# Editing a nanobody against a FecR N-terminal domain-containing protein

The target is a FecR N-terminal domain-containing protein from Nitrosospira briensis.

Target sequence: MAGVQREDIVWKTAVEWVIREHGSSNSADLKELIAWLNQDSSHRAAYEEASRIWLLAVFVPSSTPPSNE

Starting nanobody, numbered sequentially along the chain: DVQLVESGGGLVQAGGSLRVSCAASGRTSIGESNGWFRQAPGKEREFVAAISWVLSLTYYADSVKGRFTISRDSAKNTVYLQMNSLKPEDTAVYYCAAHGKTDDKDGYYEVNYLYWGQGTQVTVSS

The predicted pose of the binder on its target:
Amino acid sequence: MAGVQREDIVWKTAVEWVIREHGSSNSADLKELIAWLNQDSSHRAAYEEASRIWLLAVFVPSSTPPSNE
Amino acid sequence: DVQLVESGGGLVQAGGSLRVSCAASGRTSIGESNGWFRQAPGKEREFVAAISWVLSLTYYADSVKGRFTISRDSAKNTVYLQMNSLKPEDTAVYYCAAHGKTDDKDGYYEVNYLYWGQGTQVTVSS
């Protein structure tokens, strides 16, 4: 089987950052994120895409109906 | 809990501009992430714009990029959507949304909250 591609690793890391951010408010995590984003433009691009997907998923109702009645 | 109050909708000519606002009350913040969605009659609710508290990153649907700007004023617990170069296809009810989280009562895991405003009508005439 083929090994893990660099783009796959970057994408997985970006997704993990997005998940950690929404599960933690630790300011040390933010500084680490910014350092990672500044290492390569592909890191920032992946993080922005992962953040977009997460935000859209957050605003989609789960199995529980919205309570806007 | 967060209560969202929208304002600023109305009737505007094509090519015009309009700003809608979404103010949060009942808490000191509007949550960690905020968004604007819209729904035209007979269509599904669609994403318009979102802003993340972290890094203040903004995201836009392709149909509004370059014309709409989302922003927030954390001191006023308010999110804005500035709409420029309006087109008739922008006609819709615009909803603001706020996402926040809190721990459950025992503190073992997070419970996400999602609140929607009631919507404000934006009508763009030709």

All structures and binding outcomes here come from computation, and none has been measured.

## Trial 1: N34R and A50Q

Binder N34 in CDR1 grazes target F59, and binder A50 in CDR2 grazes target L55. What happens with longer polar side chains at both?

The pair is predicted to be deleterious, and the model cannot place the binder reliably. Arginine and glutamine may be too large or too polar for this hydrophobic patch.

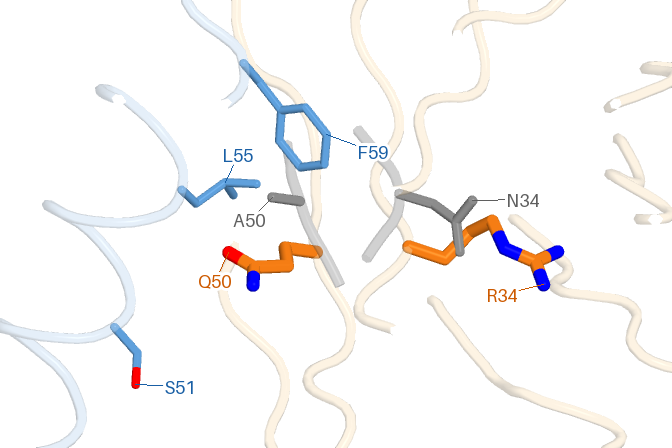
Binder edits A50Q and N34R near target S51, L55 and F59, with old side chains gray, new ones orange and target residues blue. Each close-up shows one of several predicted models, with close polar atoms joined by dashes; the text goes by what most predictions agree on, which may be fewer bonds.

## Trial 2: N34F and E110R

Binder N34 lies at the edge of target F59, while binder E110 in CDR3 brushes target G23. How do an aromatic ring and a charge reversal fare?

The predicted effect is neutral, so the parent sequence, the best so far, stays. F34 still only grazes target F59. R110 hydrogen-bonds to the backbone of target S25, and binder Y115 and W116 reach target N68 and P66, with no net gain.

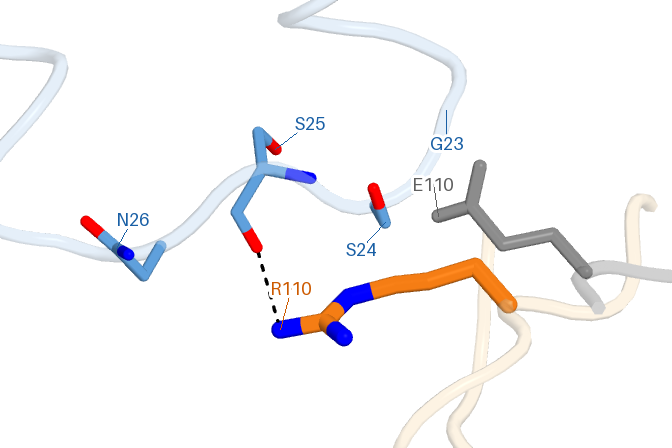
E110R near target G23, S24, S25 and N26, with the old binder laid onto the new pose.

## Trial 3: V54D and E110Q

Binder V54 in CDR2 lightly touches target E21, L30, L33 and Y47, and binder E110 skims target G23. What does adding one acid and removing another do?

The variant ranks worse, with no dependable pose. Aspartate may be the problem, since it would bring negative charge among leucines and near target E21, but neither edit is tested alone.

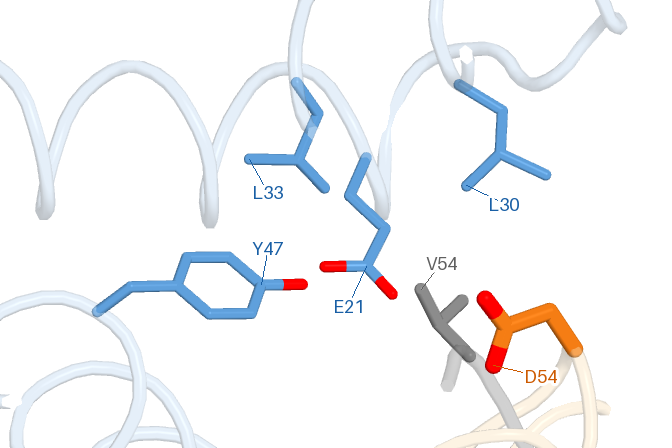
V54D near target E21, L30, L33 and Y47.

## Trial 4: G35D and L55I

Binder G35 in CDR1 just reaches target F59, and binder L55 in CDR2 rests against target Y47. How does the design respond to aspartate and isoleucine here?

It ranks worse, and its placement is uncertain. Isoleucine is a modest change, so the likelier cause is a charged side chain beside an aromatic ring, where glycine has none.

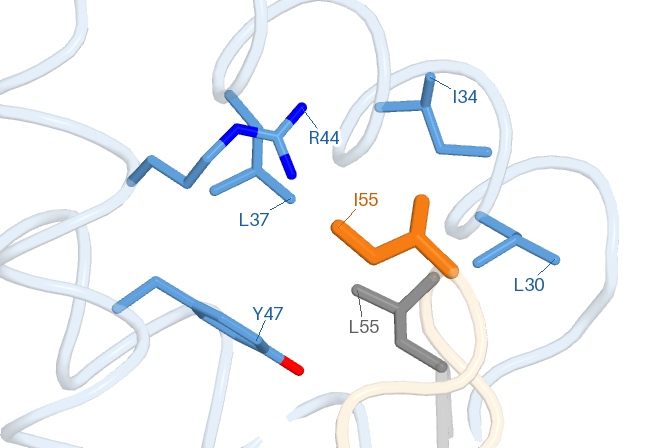
L55I near target L30, I34, L37, R44 and Y47.

## Trial 5: L57V and H99E

Binder L57 in CDR2 lies against target Y47 and E48, and binder H99 in CDR3 against target W54, V58 and F59. What follows from shortening one and making the other acidic?

These edits are predicted to be beneficial and enter the parent sequence. The pose shifts, with V57 meeting target E48, S51 and R52. E99 keeps target V58 and hydrogen-bonds to target H22 and W54, whose ring NH groups plausibly suit a carboxylate. Binder A50 settles against target L55 and F59, and binder F47 moves from target L56 to F59.

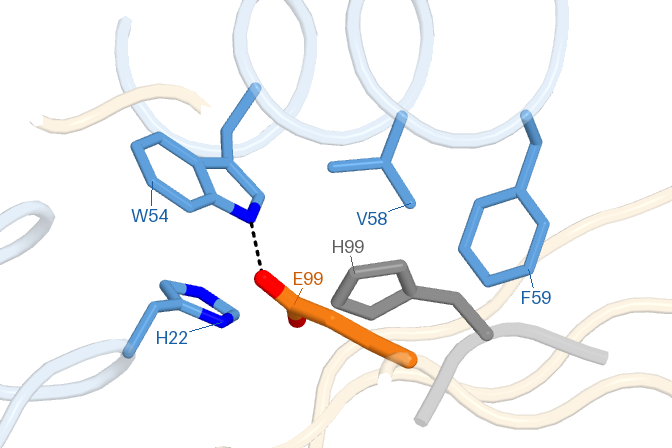
H99E near target H22, W54, V58 and F59.

## Trial 6: G31P and Y59L

Binder G31 in CDR1 has no lasting target contact, while binder Y59 in CDR2 covers target R52, L55 and L56. How do proline and leucine compare?

The variant ranks better and becomes the parent sequence. L59 has the same partners and P31 still has none, so the contacts do not explain the gain. Leucine may fit the target's leucines better, or proline may stiffen the loop.

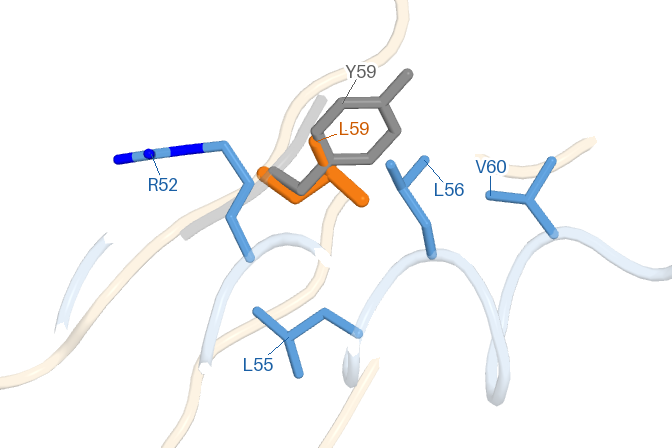
Y59L near target R52, L55, L56 and V60.

## Trial 7: L59V and K101Y

Binder L59 sits against target R52, L55 and L56, and binder K101 in CDR3 hydrogen-bonds to the backbone of target G23. Does swapping in valine and tyrosine matter?

The prediction is neutral, and neither edit is kept. V59 holds the same partners, and binder S52 moves against target L55. Y101 loses the hydrogen bond and only brushes target H22 and G23, suggesting that this bond is dispensable.

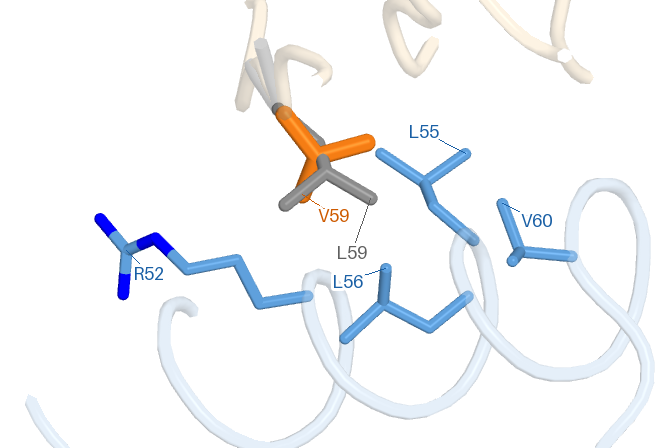
L59V near target R52, L55, L56 and V60.

## Trial 8: E99W and L114M

Binder E99 hydrogen-bonds to target H22 and W54 and touches V58, while binder L114 in CDR3 lies against target V58 and F59. What do tryptophan and methionine make of these sites?

Together they are predicted to be deleterious. M114 retains both partners, but W99 keeps only target V58. The lost hydrogen bonds are the likely cost, even though binder E32 also leaves the similarly charged target E21.

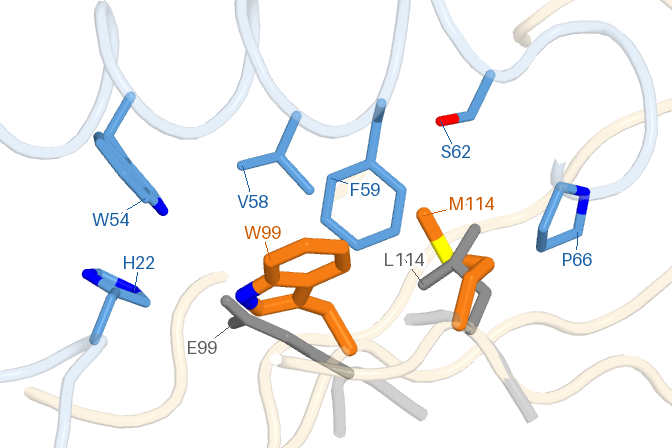
E99W and L114M near target H22, W54, V58, F59, S62 and P66.

## Trial 9: A50S, S52G, W53M and V57L

In the binder's CDR2, A50 contacts target L55 and F59, S52 grazes target L55, W53 grazes target E21 and L30, and V57 meets target E48, S51 and R52. What if they all change together?

The design ranks far worse and has no trustworthy pose. A hydroxyl at 50 may disturb hydrophobic packing, or glycine may loosen the loop, but the causes cannot be separated.

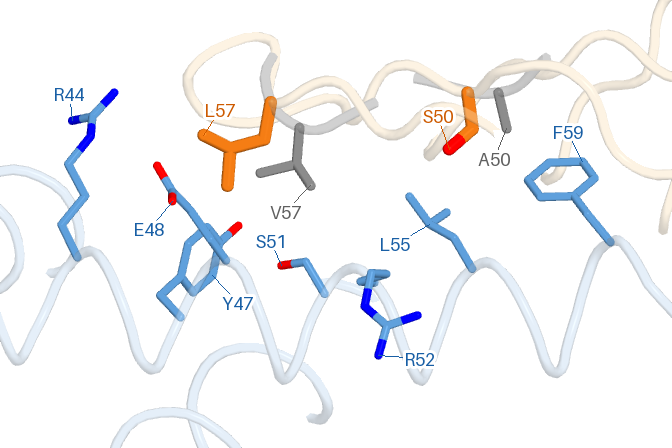
V57L and A50S near target R44, Y47, E48, S51, R52, L55 and F59.

## Trial 10: E32K and K101L

Binder E32 in CDR1 touches target H22 and the like-charged E21, and binder K101 bonds to the backbone of target G23. What comes of reversing one charge and removing the other?

The change is predicted to be beneficial, and both edits join the parent sequence. K32 keeps target H22 and hydrogen-bonds to target S25 and the G23 backbone. L101 rests against target G23, and binder S52 against target L55. Relief of the repulsion with target E21 probably contributes.

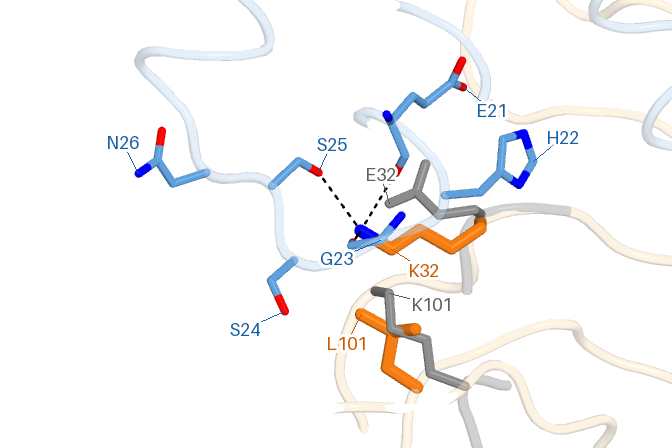
E32K and K101L near target E21, H22, G23, S24, S25 and N26.

## Trial 11: S33Y and G35W

Binder S33 presses against target F59, which binder G35 touches lightly. How do aromatic rings fare in their place?

This variant ranks far worse, and the model finds no convincing placement. Target F59 is already surrounded by binder residues, so there is probably no room for such bulk.

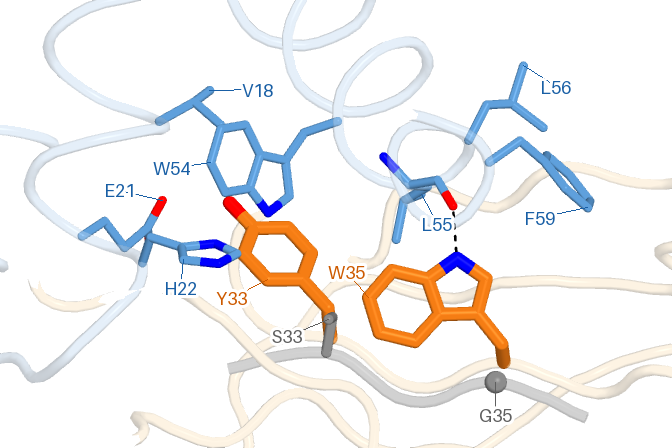
S33Y and G35W near target V18, E21, H22, W54, L55, L56 and F59.

## Trial 12: G35L and A50Y

Binder G35 borders target F59, and binder A50 contacts both it and target L55. What is the effect of leucine and tyrosine?

The pair is predicted to be strongly deleterious. The binder takes a different pose, with Y50 against target L55, L35 just reaching it, and neither at target F59. The larger side chains seem to fill space that the target's phenylalanine needs.

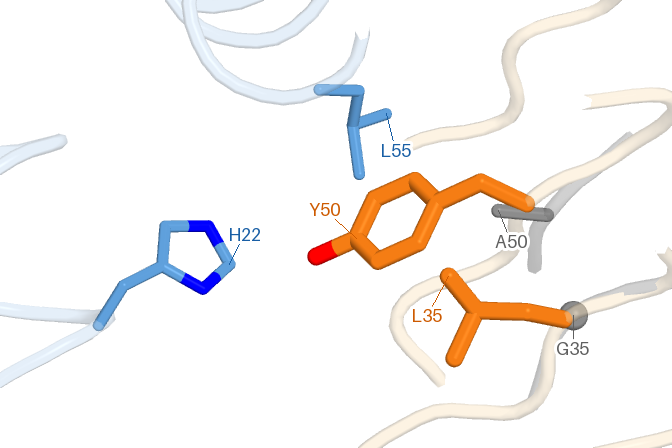
A50Y and G35L near target H22 and L55, with the old binder laid onto the new pose.

## Trial 13: K32H and L59I

Binder K32 touches target H22 and bonds to target G23 and S25, while binder L59 contacts target L55 and L56. Where do histidine and isoleucine leave the design?

It ranks about level with the parent sequence, which stays. H32 lies against target E21 and H22 and hydrogen-bonds to the E21 backbone. I59 adds target R52, while binder A50 loses target L55. Avoiding an acid at 32 may matter more than having lysine.

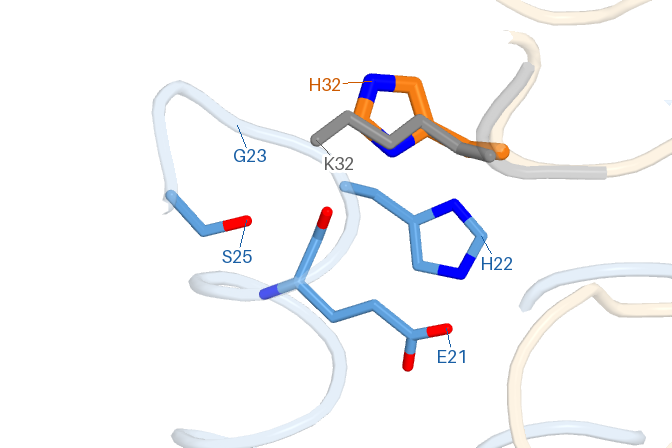
K32H near target E21, H22, G23 and S25.

## Trial 14: S52D and V57I

Binder S52 sits against target L55, and binder V57 against target E48, S51 and R52. What do an acid and a slightly larger branched residue bring?

The result ranks worse. D52 only skims target H22, Y47 and L55, I57 loses target R52, and binder V54 loses target L33. A carboxylate probably suits the leucine surface poorly, though isoleucine may share the cost.

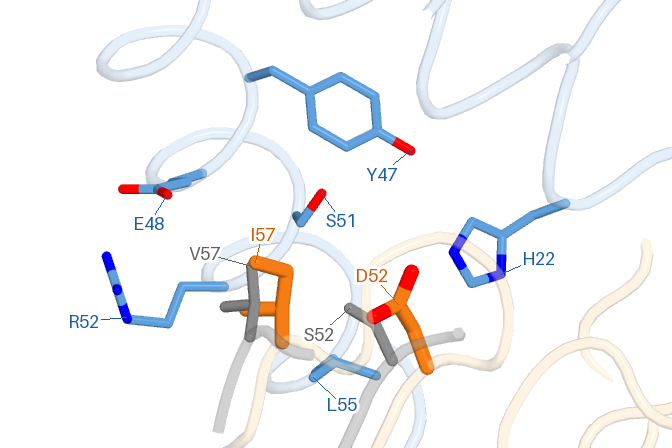
V57I and S52D near target H22, Y47, E48, S51, R52 and L55.

## Trial 15: N34G and A50D

Binder N34 grazes target F59, and binder A50 nestles against target L55 and F59. How do glycine and aspartate perform?

They are predicted to be strongly deleterious, leaving the pose unresolved. Burying a charge between leucine and phenylalanine is a likely cause, and glycine may also loosen CDR1.

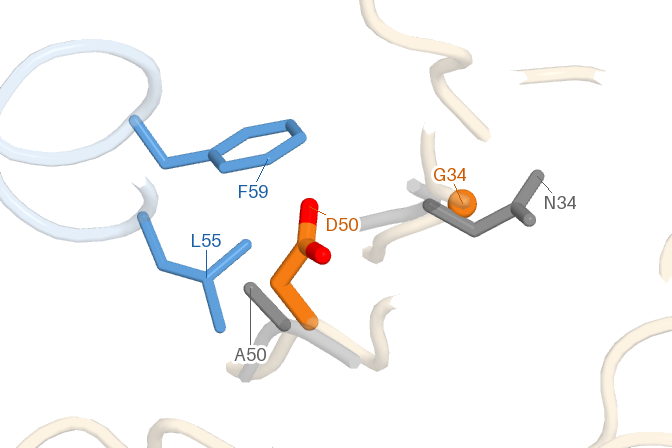
A50D and N34G near target L55 and F59, with the variant laid onto the earlier design's pose.

## Trial 16: V54T and L59Y

Binder V54 now contacts target E21, L33 and Y47, and binder L59 contacts target L55 and L56. What happens when both positions carry hydroxyl groups?

The variant ranks worse. T54 retains only target E21, and Y59 only target L56. Binder S52, L55 and V57 also lose target L55, L37 and R52, respectively. CDR2 appears to sit better with aliphatic residues at 54 and 59.

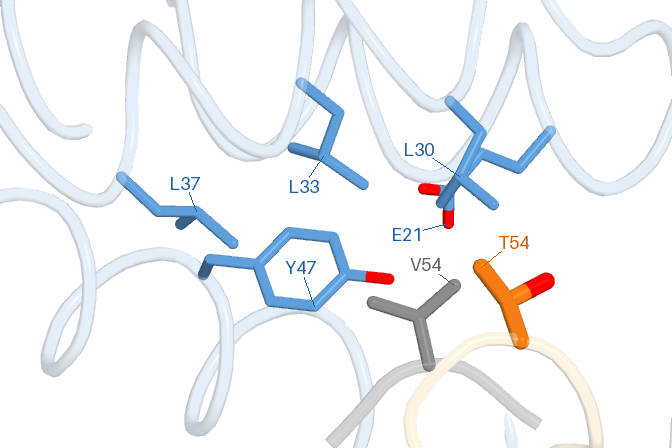
V54T near target E21, L30, L33, L37 and Y47.

## Trial 17: S52T, L55I, K105P and D106L

Binder S52 touches target L55, and binder L55 touches target L37, R44 and Y47. Binder K105 and D106 in CDR3 have no stable target contact. What does this combination do?

It is predicted to be beneficial and becomes the parent sequence. T52 keeps target L55, and I55 fits against target L33, L37 and Y47. Binder V54 exchanges target E21, L33 and Y47 for L30. The branched residues may fill this hydrophobic surface better, although P105 and L106, still without contacts, could help through loop shape. The presence of I55 here also points to G35D as the problem in trial 4.

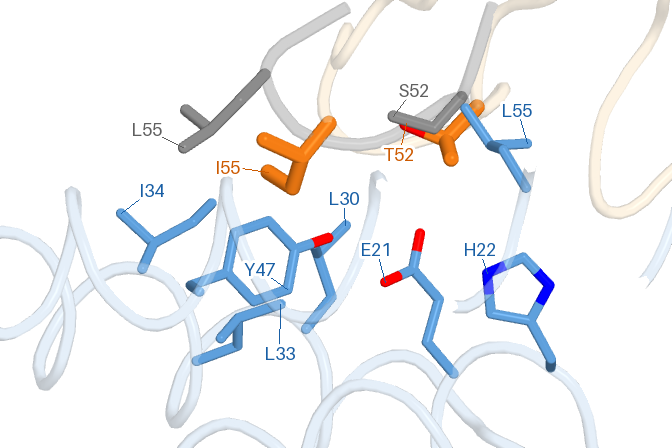
L55I and S52T near target E21, H22, L30, L33, I34, Y47 and L55.

## Trial 18: N34L, A50L, N112D and L114N

Binder N34 grazes target F59, A50 contacts target L55 and F59, N112 has no regular partner, and L114 contacts target V58 and F59. How does this reshuffle fare?

It ranks far worse, with no credible pose. Leucine may crowd position 50 while asparagine removes hydrophobic cover at 114, though no single edit can be blamed.

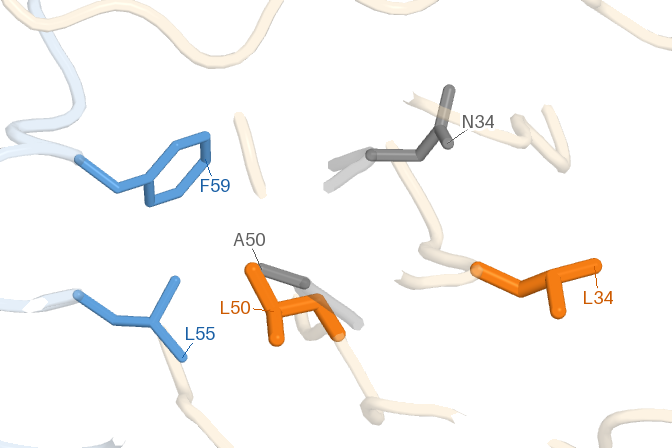
A50L and N34L near target L55 and F59.

## Trial 19: N34M and E110K

Binder N34 remains at the rim of target F59, and binder E110 now has no consistent contact. Do methionine and lysine change the ranking?

The predicted outcome is neutral, and the parent sequence stands. M34 only brushes target F59 and K110 finds no steady partner, so both positions seem peripheral.

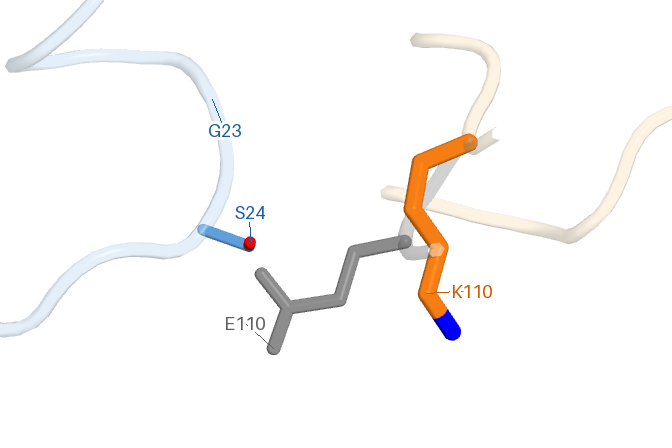
E110K near target G23 and S24.

## The best design

The design from trial 17 carries G31P, E32K, S52T, L55I, L57V, Y59L, H99E, K101L, K105P and D106L. It ranks far better than the start, and its predicted interface is moderately confident.

Final sequence: DVQLVESGGGLVQAGGSLRVSCAASGRTSIPKSNGWFRQAPGKEREFVAAITWVISVTLYADSVKGRFTISRDSAKNTVYLQMNSLKPEDTAVYYCAAEGLTDDPLGYYEVNYLYWGQGTQVTVSS

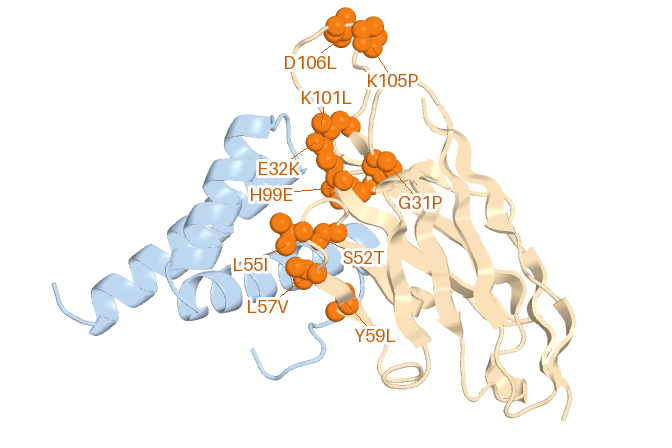
The final complex, with the target pale blue, the binder pale orange and side chains that differ from the start as orange spheres.

## What this target wants from a binder

The predictions favor a close hydrophobic enclosure for target F59, formed by binder S33, F37, F47, A50 and L114. Keep binder 35 and 50 small: every variant that replaces G35 or A50 ranks worse, although always alongside other edits.

Along the target's helices, they favor modest, mostly aliphatic CDR2 residues. Binder V54 and I55 cover target L30, L33, L37 and Y47, and binder V57 meets target Y47, E48 and S51. Binder T52 meets target L55, while leucine, valine or isoleucine at binder 59 covers target L55 and L56.

The favored polar contacts center on target H22. Glutamate at binder 99 bonds to it and to target W54, while lysine or histidine at binder 32 reaches the nearby backbone. Binder 34 and 110 tolerate some variety without predicted gain. The predictions argue against bulk around target F59, and against acids at binder 32, 35, 50, 52 and 54, which face target E21 or hydrophobic surface.